Interviewer: The target is a DUF2218 domain-containing protein from Micrococcaceae, and the binder is an antibody Fv, with each chain numbered sequentially.

Target: MYTASAIVPTETAKRYSKQLAAHLGRRAEIRLEPDGERIVLSSGSCLLLSRADALELRAESDTEEGLERTKHVTGSHLERFGQRYGLVVQWAQP

Starting binder: VH: EVQLQQSGAELVKPGASVKLSCTSSGFTDPSYSTQWVKQRPEEGLEWIGRIIVYFRSTKYDPKFQGKATITVDTSSNTAYLQLNSLTSEDTALYYCTRGEFGFVPAFEYWGQGTLVTVSA VL: DIQMTQSPASLSASVGETVTITCRASGNINNYLSWFQQKQGKSPQLLVYSASRLEDGVPSRFSGSGSGTQYSLKINSLQPEDFGTYYCQHGNDDYATFGGGTKLEIK

A model of the two together, with the target as the first chain:
Amino acid sequence: MYTASAIVPTETAKRYSKQLAAHLGRRAEIRLEPDGERIVLSSGSCLLLSRADALELRAESDTEEGLERTKHVTGSHLERFGQRYGLVVQWAQP
Amino acid sequence: EVQLQQSGAELVKPGASVKLSCTSSGFTDPSYSTQWVKQRPEEGLEWIGRIIVYFRSTKYDPKFQGKATITVDTSSNTAYLQLNSLTSEDTALYYCTRGEFGFVPAFEYWGQGTLVTVSA
Amino acid sequence: DIQMTQSPASLSASVGETVTITCRASGNINNYLSWFQQKQGKSPQLLVYSASRLEDGVPSRFSGSGSGTQYSLKINSLQPEDFGTYYCQHGNDDYATFGGGTKLEIK
């Protein structure tokens, strides 16, 4: 299992989380988990965790390639939604 | 408002190569793939391959390995399909398609098709 | 590799009839199945995705169903604009395969 996370500073984490889940959920499975919503893609999955001052993304995949695809799908859509505010997703590894 | 515009019809001789283009406009998707589909006269659809543009990652149906090469120019939003060593079996209509990747479906938008005629 | 077998290859029907087109996969495809319509001289258009979900703008007389290896497209109360060729398609980010097609003609 390959994993990566990003902590995206924002005062509107819940709004972005809902927006991302709604958009991708048109064709992807959305799983409700105790801490947030998980977007399930063919390449892997990404858990969205809302904090008061940030949105945390936790991507995982069984393959390195799948992880990179999952990071790109979820991260690039979030950056699109936050484009007016210069929102940037930077991924970190263990 | 979204559009996939393909290059014009080609009449070519056996043994030659041809390079078809597909220019996209009006799209705002941050993650997408471009795929190519062949349709011979009076026949069905055959998947040729796709490119995931961000990664420049290509995959081809085994039947088209060595026959087809898919490339992209991101500065012009144009994808290309090059077909080599043309024979009469390559006479067909060629479609480009575009869709988000990471989930189904991948064939949301289709170009108008480019007819390639290989004639001795 | 998953192979898609579509049947029938051709079908004649009258306006107002209900028809069913089937697609069988050589292995479980987990509802990763789409249906396309291609009218003469036109590009294919997506009708149904994820086996049973209707694409926006597609009339409700179209419906998809199935699971596992067996899938169907049903067209209720055929209209003149429904005649053409229908394809099933399975795939993911790394491959795609189309069924052989079903040509739907007016009787």
């Amino acid at each position: 299992m390959y994993t990566a996370s990003a902590i995206v500073p924002t005062e509107t984490a819940k709004r972005y989380s809902k927006q991302l889940a709604a958009h991708l959920g048109r064709r992807a499975e959305i799983r409700l988990e105790p801490d947030g919503e998980r977007i399930v893609l063919s390449s892997g999955s990404c858990l969205l965790l809302s904090r008061a001052d940030a949105l945390e993304l936790r991507a995982e995949s069984d393959t390195e390639e799948g992880l990179e695809r999952t990071k790109h799908v979820t991260g690039s859509h979030l950056e699109r939604f936050g484009q007016r505010y210069g929102l940037v997703v930077q991924w970190a590894q263990p | 408002e979204v559009q996939l515009q393909q290059s014009g019809a080609e009449l070519v001789k056996p043994g030659a190569s041809v390079k078809l283009s597909c220019t996209s406009s009006g799209f705002t998707d941050p993650s997408y793939s471009t795929q190519w589909v062949k349709q011979r006269p009076e026949e069905g659809l055959e998947w040729i391959g796709r490119i995931i543009v961000y990664f420049r990652s290509t995959k081809y149906d085994p039947k088209f390995q060595g026959k087809a090469t898919i490339t992209v120019d991101t500065s012009s939003n144009t994808a290309y399909l090059q077909l080599n060593s043309l024979t009469s079996e390559d006479t067909a209509l060629y479609y480009c398609t575009r869709g988000e990747f990471g989930f189904v479906p991948a064939f949301e938008y289709w170009g108008q098709g480019t007819l390639v005629t290989v004639s001795a | 590799d998953i192979q898609m077998t579509q049947s029938p290859a051709s079908l004649s029907a009258s306006v107002g009839e209900t028809v069913t087109i089937t697609c069988r996969a050589s292995g479980n495809i987990n509802n990763y199945l789409s249906w396309f319509q291609q009218k003469q001289g036109k590009s294919p258009q997506l009708l149904v995705y994820s086996a049973s979900r209707l694409e926006d703008g597609v009339p409700s007389r179209f419906s998809g169903s199935g699971s596992g290896t067996q899938y169907s497209l049903k067209i209720n109360s055929l209209q003149p604009e429904d005649f053409g060729t229908y394809y099933c398609q399975h795939g993911n980010d790394d491959y795609a395969t189309f069924g052989g097609g079903t040509k739907l003609e007016i009787k």

Where is the site?

Designer: It spans two helical stretches of the target, L24 to R27 and E65 to R80, plus A28 and L41 to S43. All structures and binding changes here come from computation, not laboratory measurement.

Interviewer: Does P to N at heavy-chain position 30, in CDR-H1, raise, lower or preserve binding?

Designer: It lowers predicted binding. Proline rests against target S76, H77 and R80, with a backbone hydrogen bond to H72. Asparagine only grazes that histidine, suggesting the compact ring fits this helix better.

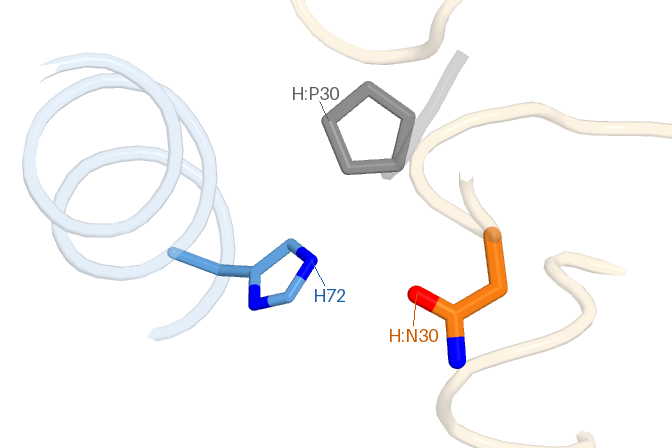
Heavy-chain P to N at position 30 near target H72, with the old binder overlaid on the new pose, old side chain gray, new orange and target blue. Dashes in these pictures mark polar contacts in a single prediction; only those that persist from model to model count as bonds in the text.

Interviewer: How would F to Y at heavy-chain position 55, in CDR-H2, change the interaction?

Designer: It would be expected to weaken it greatly. Phenylalanine lies against target E68, R69 and H72. The added hydroxyl may be hard to accommodate, but this design has no reliable pose to show why.

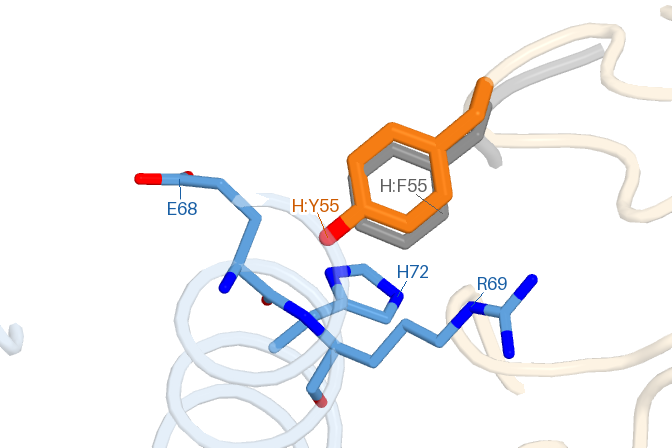
Heavy-chain F to Y at position 55, with target E68, R69 and H72.

Interviewer: Take heavy-chain Y to N at position 54, G to T at 102 and E to D at 108. Does that match the best design so far?

Designer: No, it is predicted to fall far short. The original residues respectively touch target H72, hydrogen-bond through the backbone to S42 and form a salt bridge with R27. The new pose is uncertain, and no single mutation can be blamed.

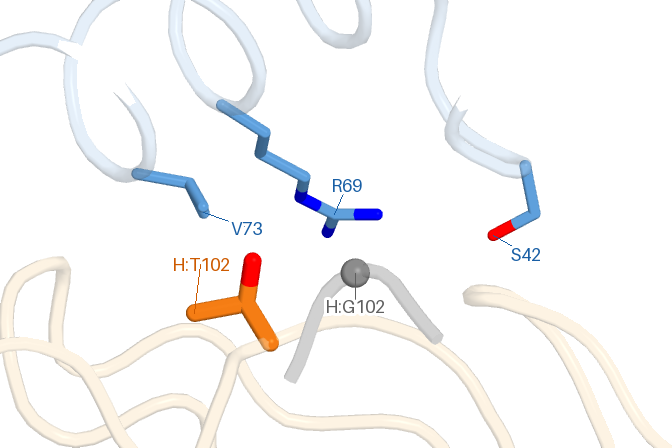
Heavy-chain G to T at position 102, with target S42, R69 and V73.

Interviewer: Stronger or weaker with D to L at light-chain position 93, in CDR-L3?

Designer: Much weaker, as modelled. Aspartate hydrogen-bonds to target S42, while leucine finds no lasting partner. This spot seems to need a polar group.

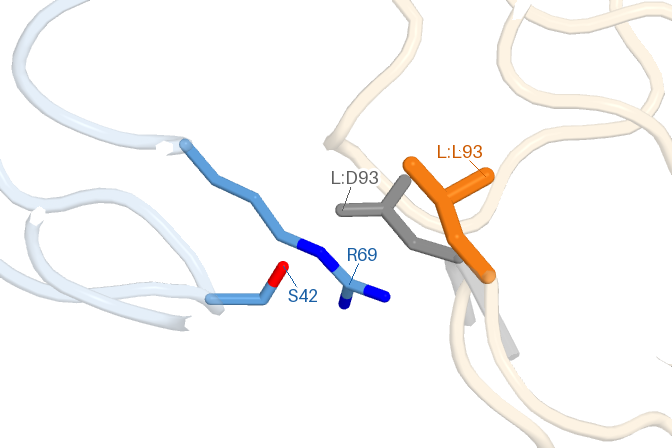
Light-chain D to L at position 93, with target S42 and R69.

Interviewer: Which way does binding move with heavy-chain T to I at position 28 and F to V at 103, plus light-chain D to E at 93?

Designer: Downward, in the prediction. Isoleucine loses the backbone hydrogen bond to target R80. Phenylalanine reaches target L24, R27, A28 and L41, but valine retains only R27. Glutamate drops the hydrogen bond to target S42. Any of these could matter.

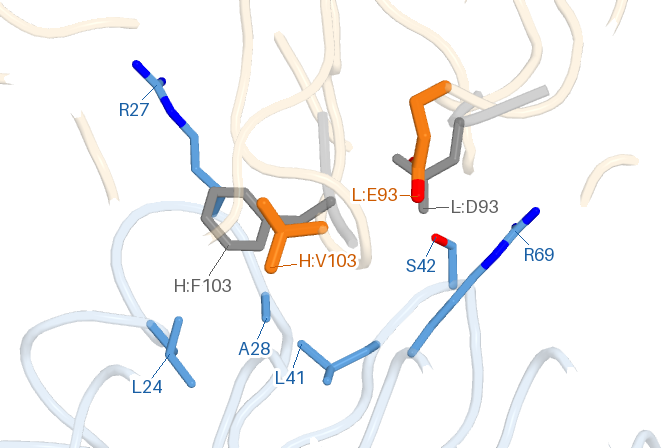
Heavy-chain F to V at position 103 and light-chain D to E at 93, with target L24, R27, A28, L41, S42 and R69.

Interviewer: How do you rate heavy-chain F to V at position 101, P to W at 105 and A to P at 106, all in CDR-H3?

Designer: Most likely beneficial, by the prediction, and all three carry forward. Valine keeps target R69 and V73 but gives up H72. Tryptophan only brushes target R27, like its predecessor, and the new proline does likewise where alanine has no stable contact. These contacts neither explain the gain nor single out a mutation.

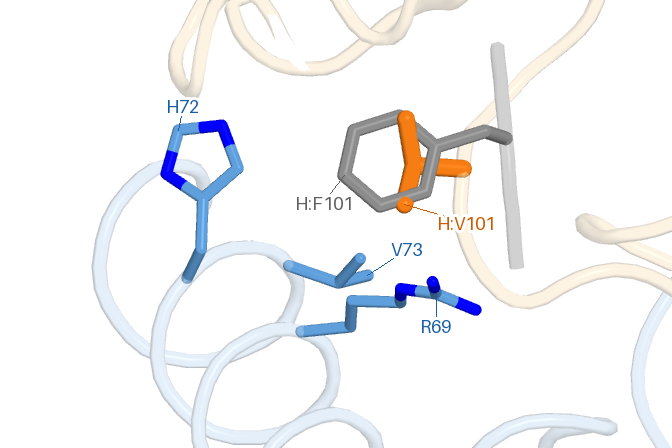
Heavy-chain F to V at position 101, with target R69, H72 and V73.

Interviewer: Does Y to F at light-chain framework position 49 raise, lower or preserve binding?

Designer: It raises computed binding and is kept. The ring stays against target R27 but loses its hydrogen bond to the R26 backbone. Heavy-chain E108 gains a salt bridge with target R26, and heavy-chain D29 and E100 settle against target H77, which may more than compensate.

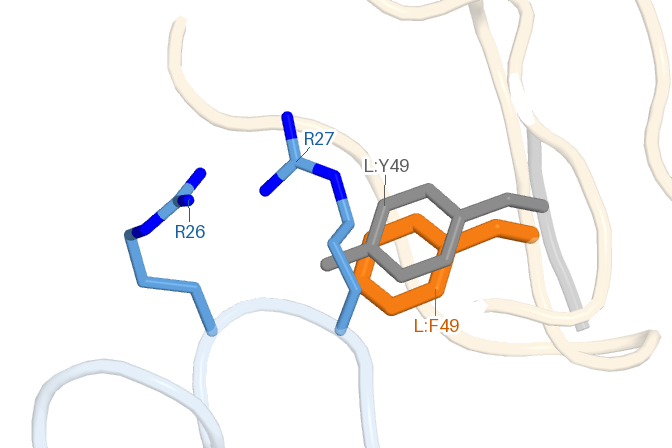
Light-chain Y to F at position 49, with target R26 and R27.

Interviewer: How would F to V at heavy-chain position 55 change the interaction?

Designer: It would weaken the modelled interaction. Valine loses the ring's contacts with target E68, R69 and H72, probably because it is too short.

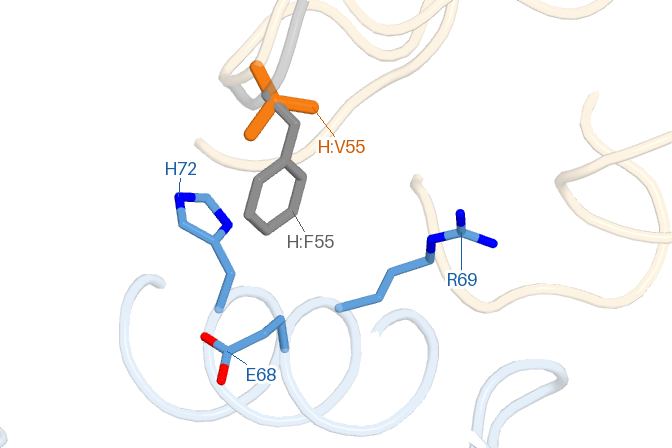
Heavy-chain F to V at position 55, with target E68, R69 and H72.

Interviewer: Is E to D at heavy-chain position 108, in CDR-H3, at least as good as the best design so far?

Designer: No, its predicted binding falls short. Glutamate pairs with both target R26 and R27, aspartate only with R27. The charge is unchanged, so reach probably matters.

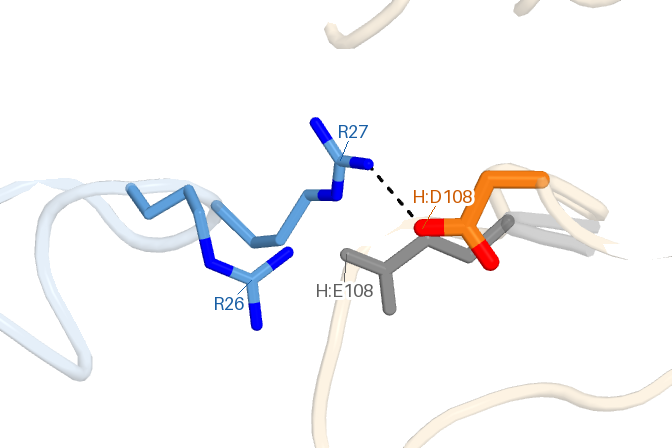
Heavy-chain E to D at position 108, with target R26 and R27.

Interviewer: Stronger or weaker with W to P at heavy-chain position 105?

Designer: Stronger in the prediction, so this reversion joins the best design so far. Tryptophan by now leans on target R27, whereas proline hydrogen-bonds to it through the backbone. Heavy-chain F103 gains contact with target L24 and R26, although heavy-chain E108 loses its bridge to target R27. Proline may hold the loop in a better shape.

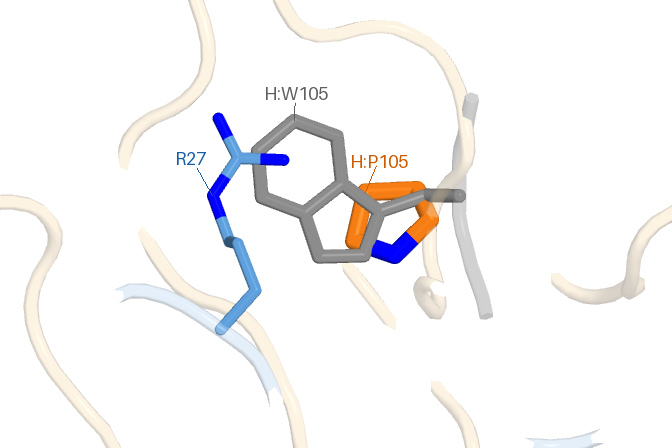
Heavy-chain W to P at position 105, with target R27.

Interviewer: In which direction does Y to N at heavy-chain position 54, in CDR-H2, push binding on its own?

Designer: Sharply downward, as computed. Both residues touch target H72, so local contacts don't explain it. Heavy-chain E100 loses its packing against target L24, V73 and H77, hinting at a wider shift.

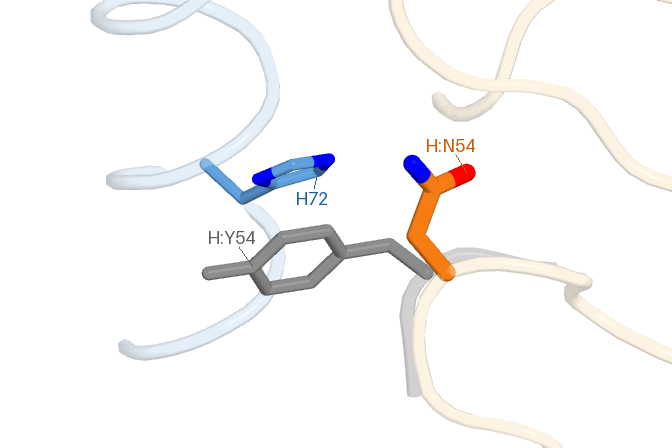
Heavy-chain Y to N at position 54, with target H72.

Interviewer: How do you rate P to E at heavy-chain position 105?

Designer: Most likely very harmful to predicted binding. The backbone hydrogen bond to target R27 gives way to a glancing touch. An acid near arginine sounds attractive, but as with tryptophan, losing proline's rigidity may matter more.

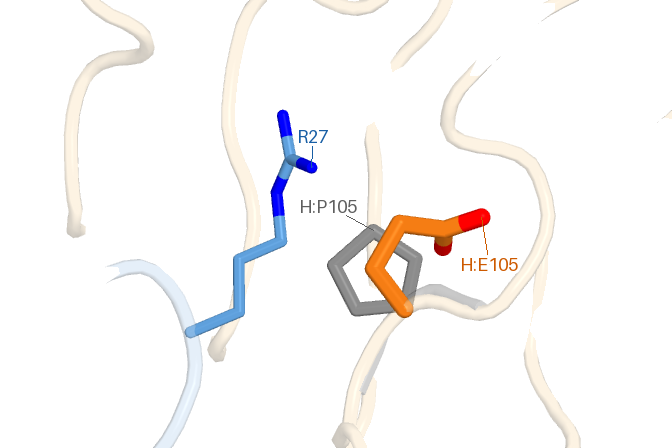
Heavy-chain P to E at position 105, with target R27.

Interviewer: Does F to D at heavy-chain position 103 raise, lower or preserve binding?

Designer: It greatly lowers modelled binding. This CDR-H3 ring covers target L24, R26, R27, A28 and L41, while aspartate meets only R27. A small charged group seems poorly suited to this partly hydrophobic patch.

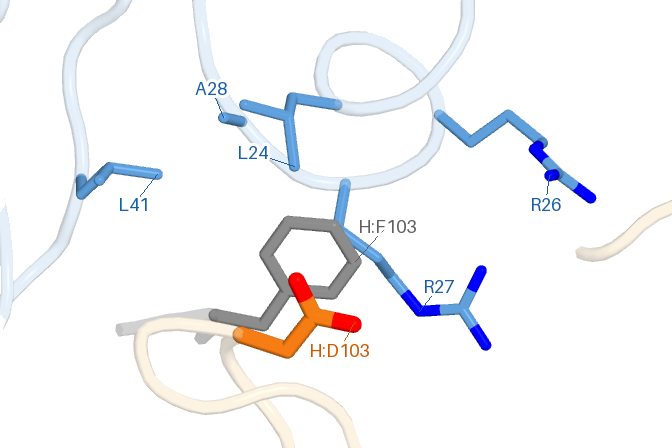
Heavy-chain F to D at position 103, with target L24, R26, R27, A28 and L41.

Interviewer: How would heavy-chain I to L at position 52 and F to Y at 55, with light-chain F to Y at 49, change the interaction?

Designer: They would be expected to weaken it severely. Leucine largely loses isoleucine's contact with target R69. Heavy-chain Y55 trades ring packing for a hydrogen bond to the target E68 backbone, while light-chain Y49 stays against target R27. Each tyrosine fares worse than phenylalanine in earlier comparisons, but the shares here are unknown.

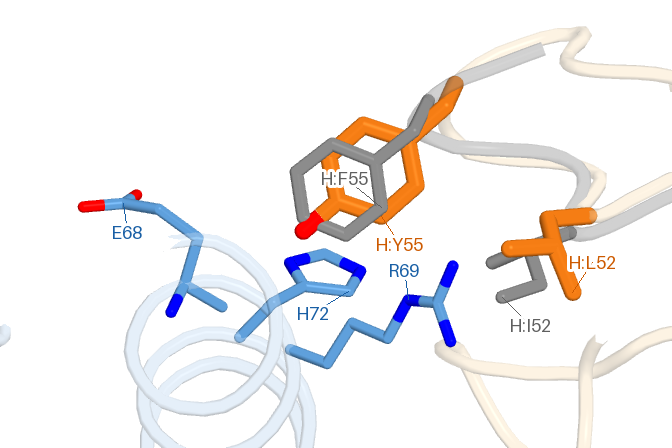
Heavy-chain F to Y at position 55 and I to L at 52, with target E68, R69 and H72.

Interviewer: Take heavy-chain Y to R at position 54 and S to N at 57, with light-chain E to K at 55. Does that match the best design so far?

Designer: No, it is computed to fall far short. Arginine adds a hydrogen bond to target H72, and asparagine, like serine, only skims the target. In CDR-L2, lysine loses glutamate's salt bridge to target R27. That charge reversal is a plausible cause, but it isn't isolated.

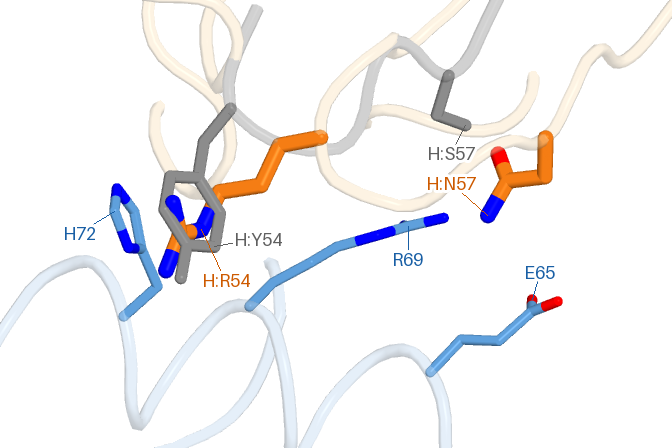
Heavy-chain Y to R at position 54 and S to N at 57, with target E65, R69 and H72.

Interviewer: Stronger or weaker with D to V at light-chain position 94, in CDR-L3?

Designer: Weaker, as predicted. A salt bridge with target R69 becomes a faint contact, suggesting that the negative charge is useful.

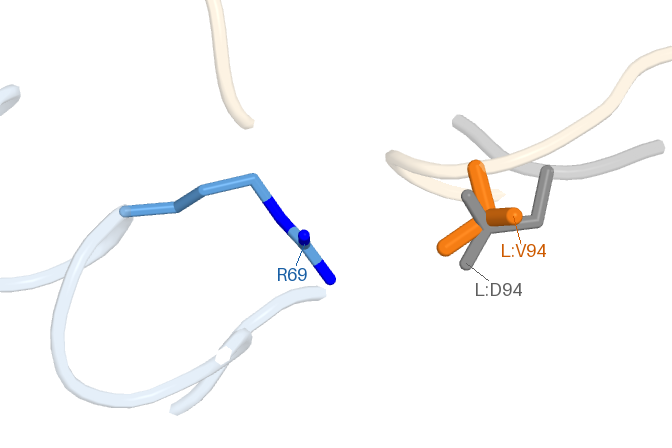
Light-chain D to V at position 94, with target R69.

Interviewer: Which way does E to D at heavy-chain position 100, in CDR-H3, push binding?

Designer: Downward, as modelled. Both hydrogen-bond to target H77, but only glutamate also nestles against L24, V73 and H77. Its extra carbon seems to supply the reach.

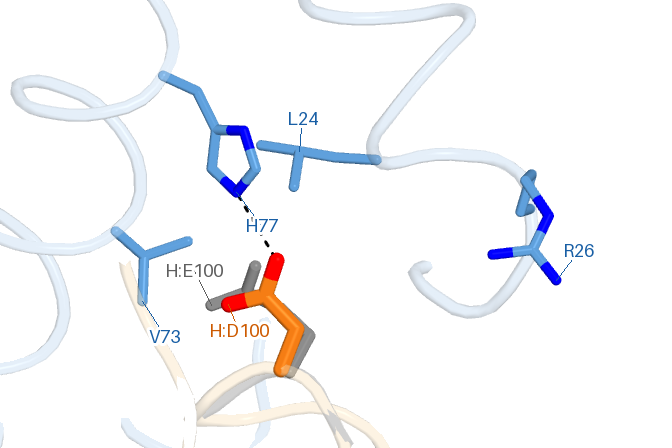
Heavy-chain E to D at position 100, with target L24, R26, V73 and H77.

Interviewer: Which design is best overall?

Designer: The one with heavy-chain F to V at position 101 and A to P at 106, plus light-chain Y to F at 49. It is predicted to bind far better than the start, with a confidently modelled interface.

Its sequence: VH: EVQLQQSGAELVKPGASVKLSCTSSGFTDPSYSTQWVKQRPEEGLEWIGRIIVYFRSTKYDPKFQGKATITVDTSSNTAYLQLNSLTSEDTALYYCTRGEVGFVPPFEYWGQGTLVTVSA VL: DIQMTQSPASLSASVGETVTITCRASGNINNYLSWFQQKQGKSPQLLVFSASRLEDGVPSRFSGSGSGTQYSLKINSLQPEDFGTYYCQHGNDDYATFGGGTKLEIK

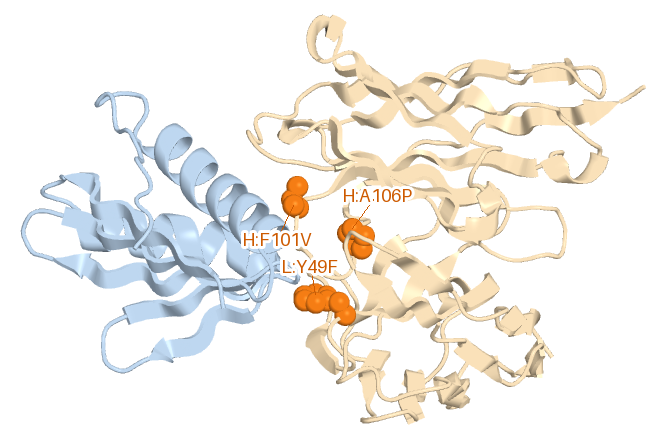
The final complex, with the target pale blue, the binder pale orange and side chains differing from the start as orange spheres.

Interviewer: What does this target want from a binder?

Designer: The predictions favor aromatic rings: heavy-chain F103 on the target patch around L24 and L41, heavy-chain Y54 and F55 by target H72, and light-chain F49 on target R27. They also favor acids facing arginines: heavy-chain E108 at target R26, light-chain D93 and D94 at target R69, and, less certainly, light-chain E55 at target R27. Heavy-chain E100 suits target H77, and proline is preferred at heavy-chain positions 30 and 105.

They argue against shrinking the heavy-chain rings, adding a hydroxyl to heavy-chain F55 or light-chain F49, shortening the CDR-H3 glutamates, or replacing the CDR-L3 acids with hydrophobic side chains.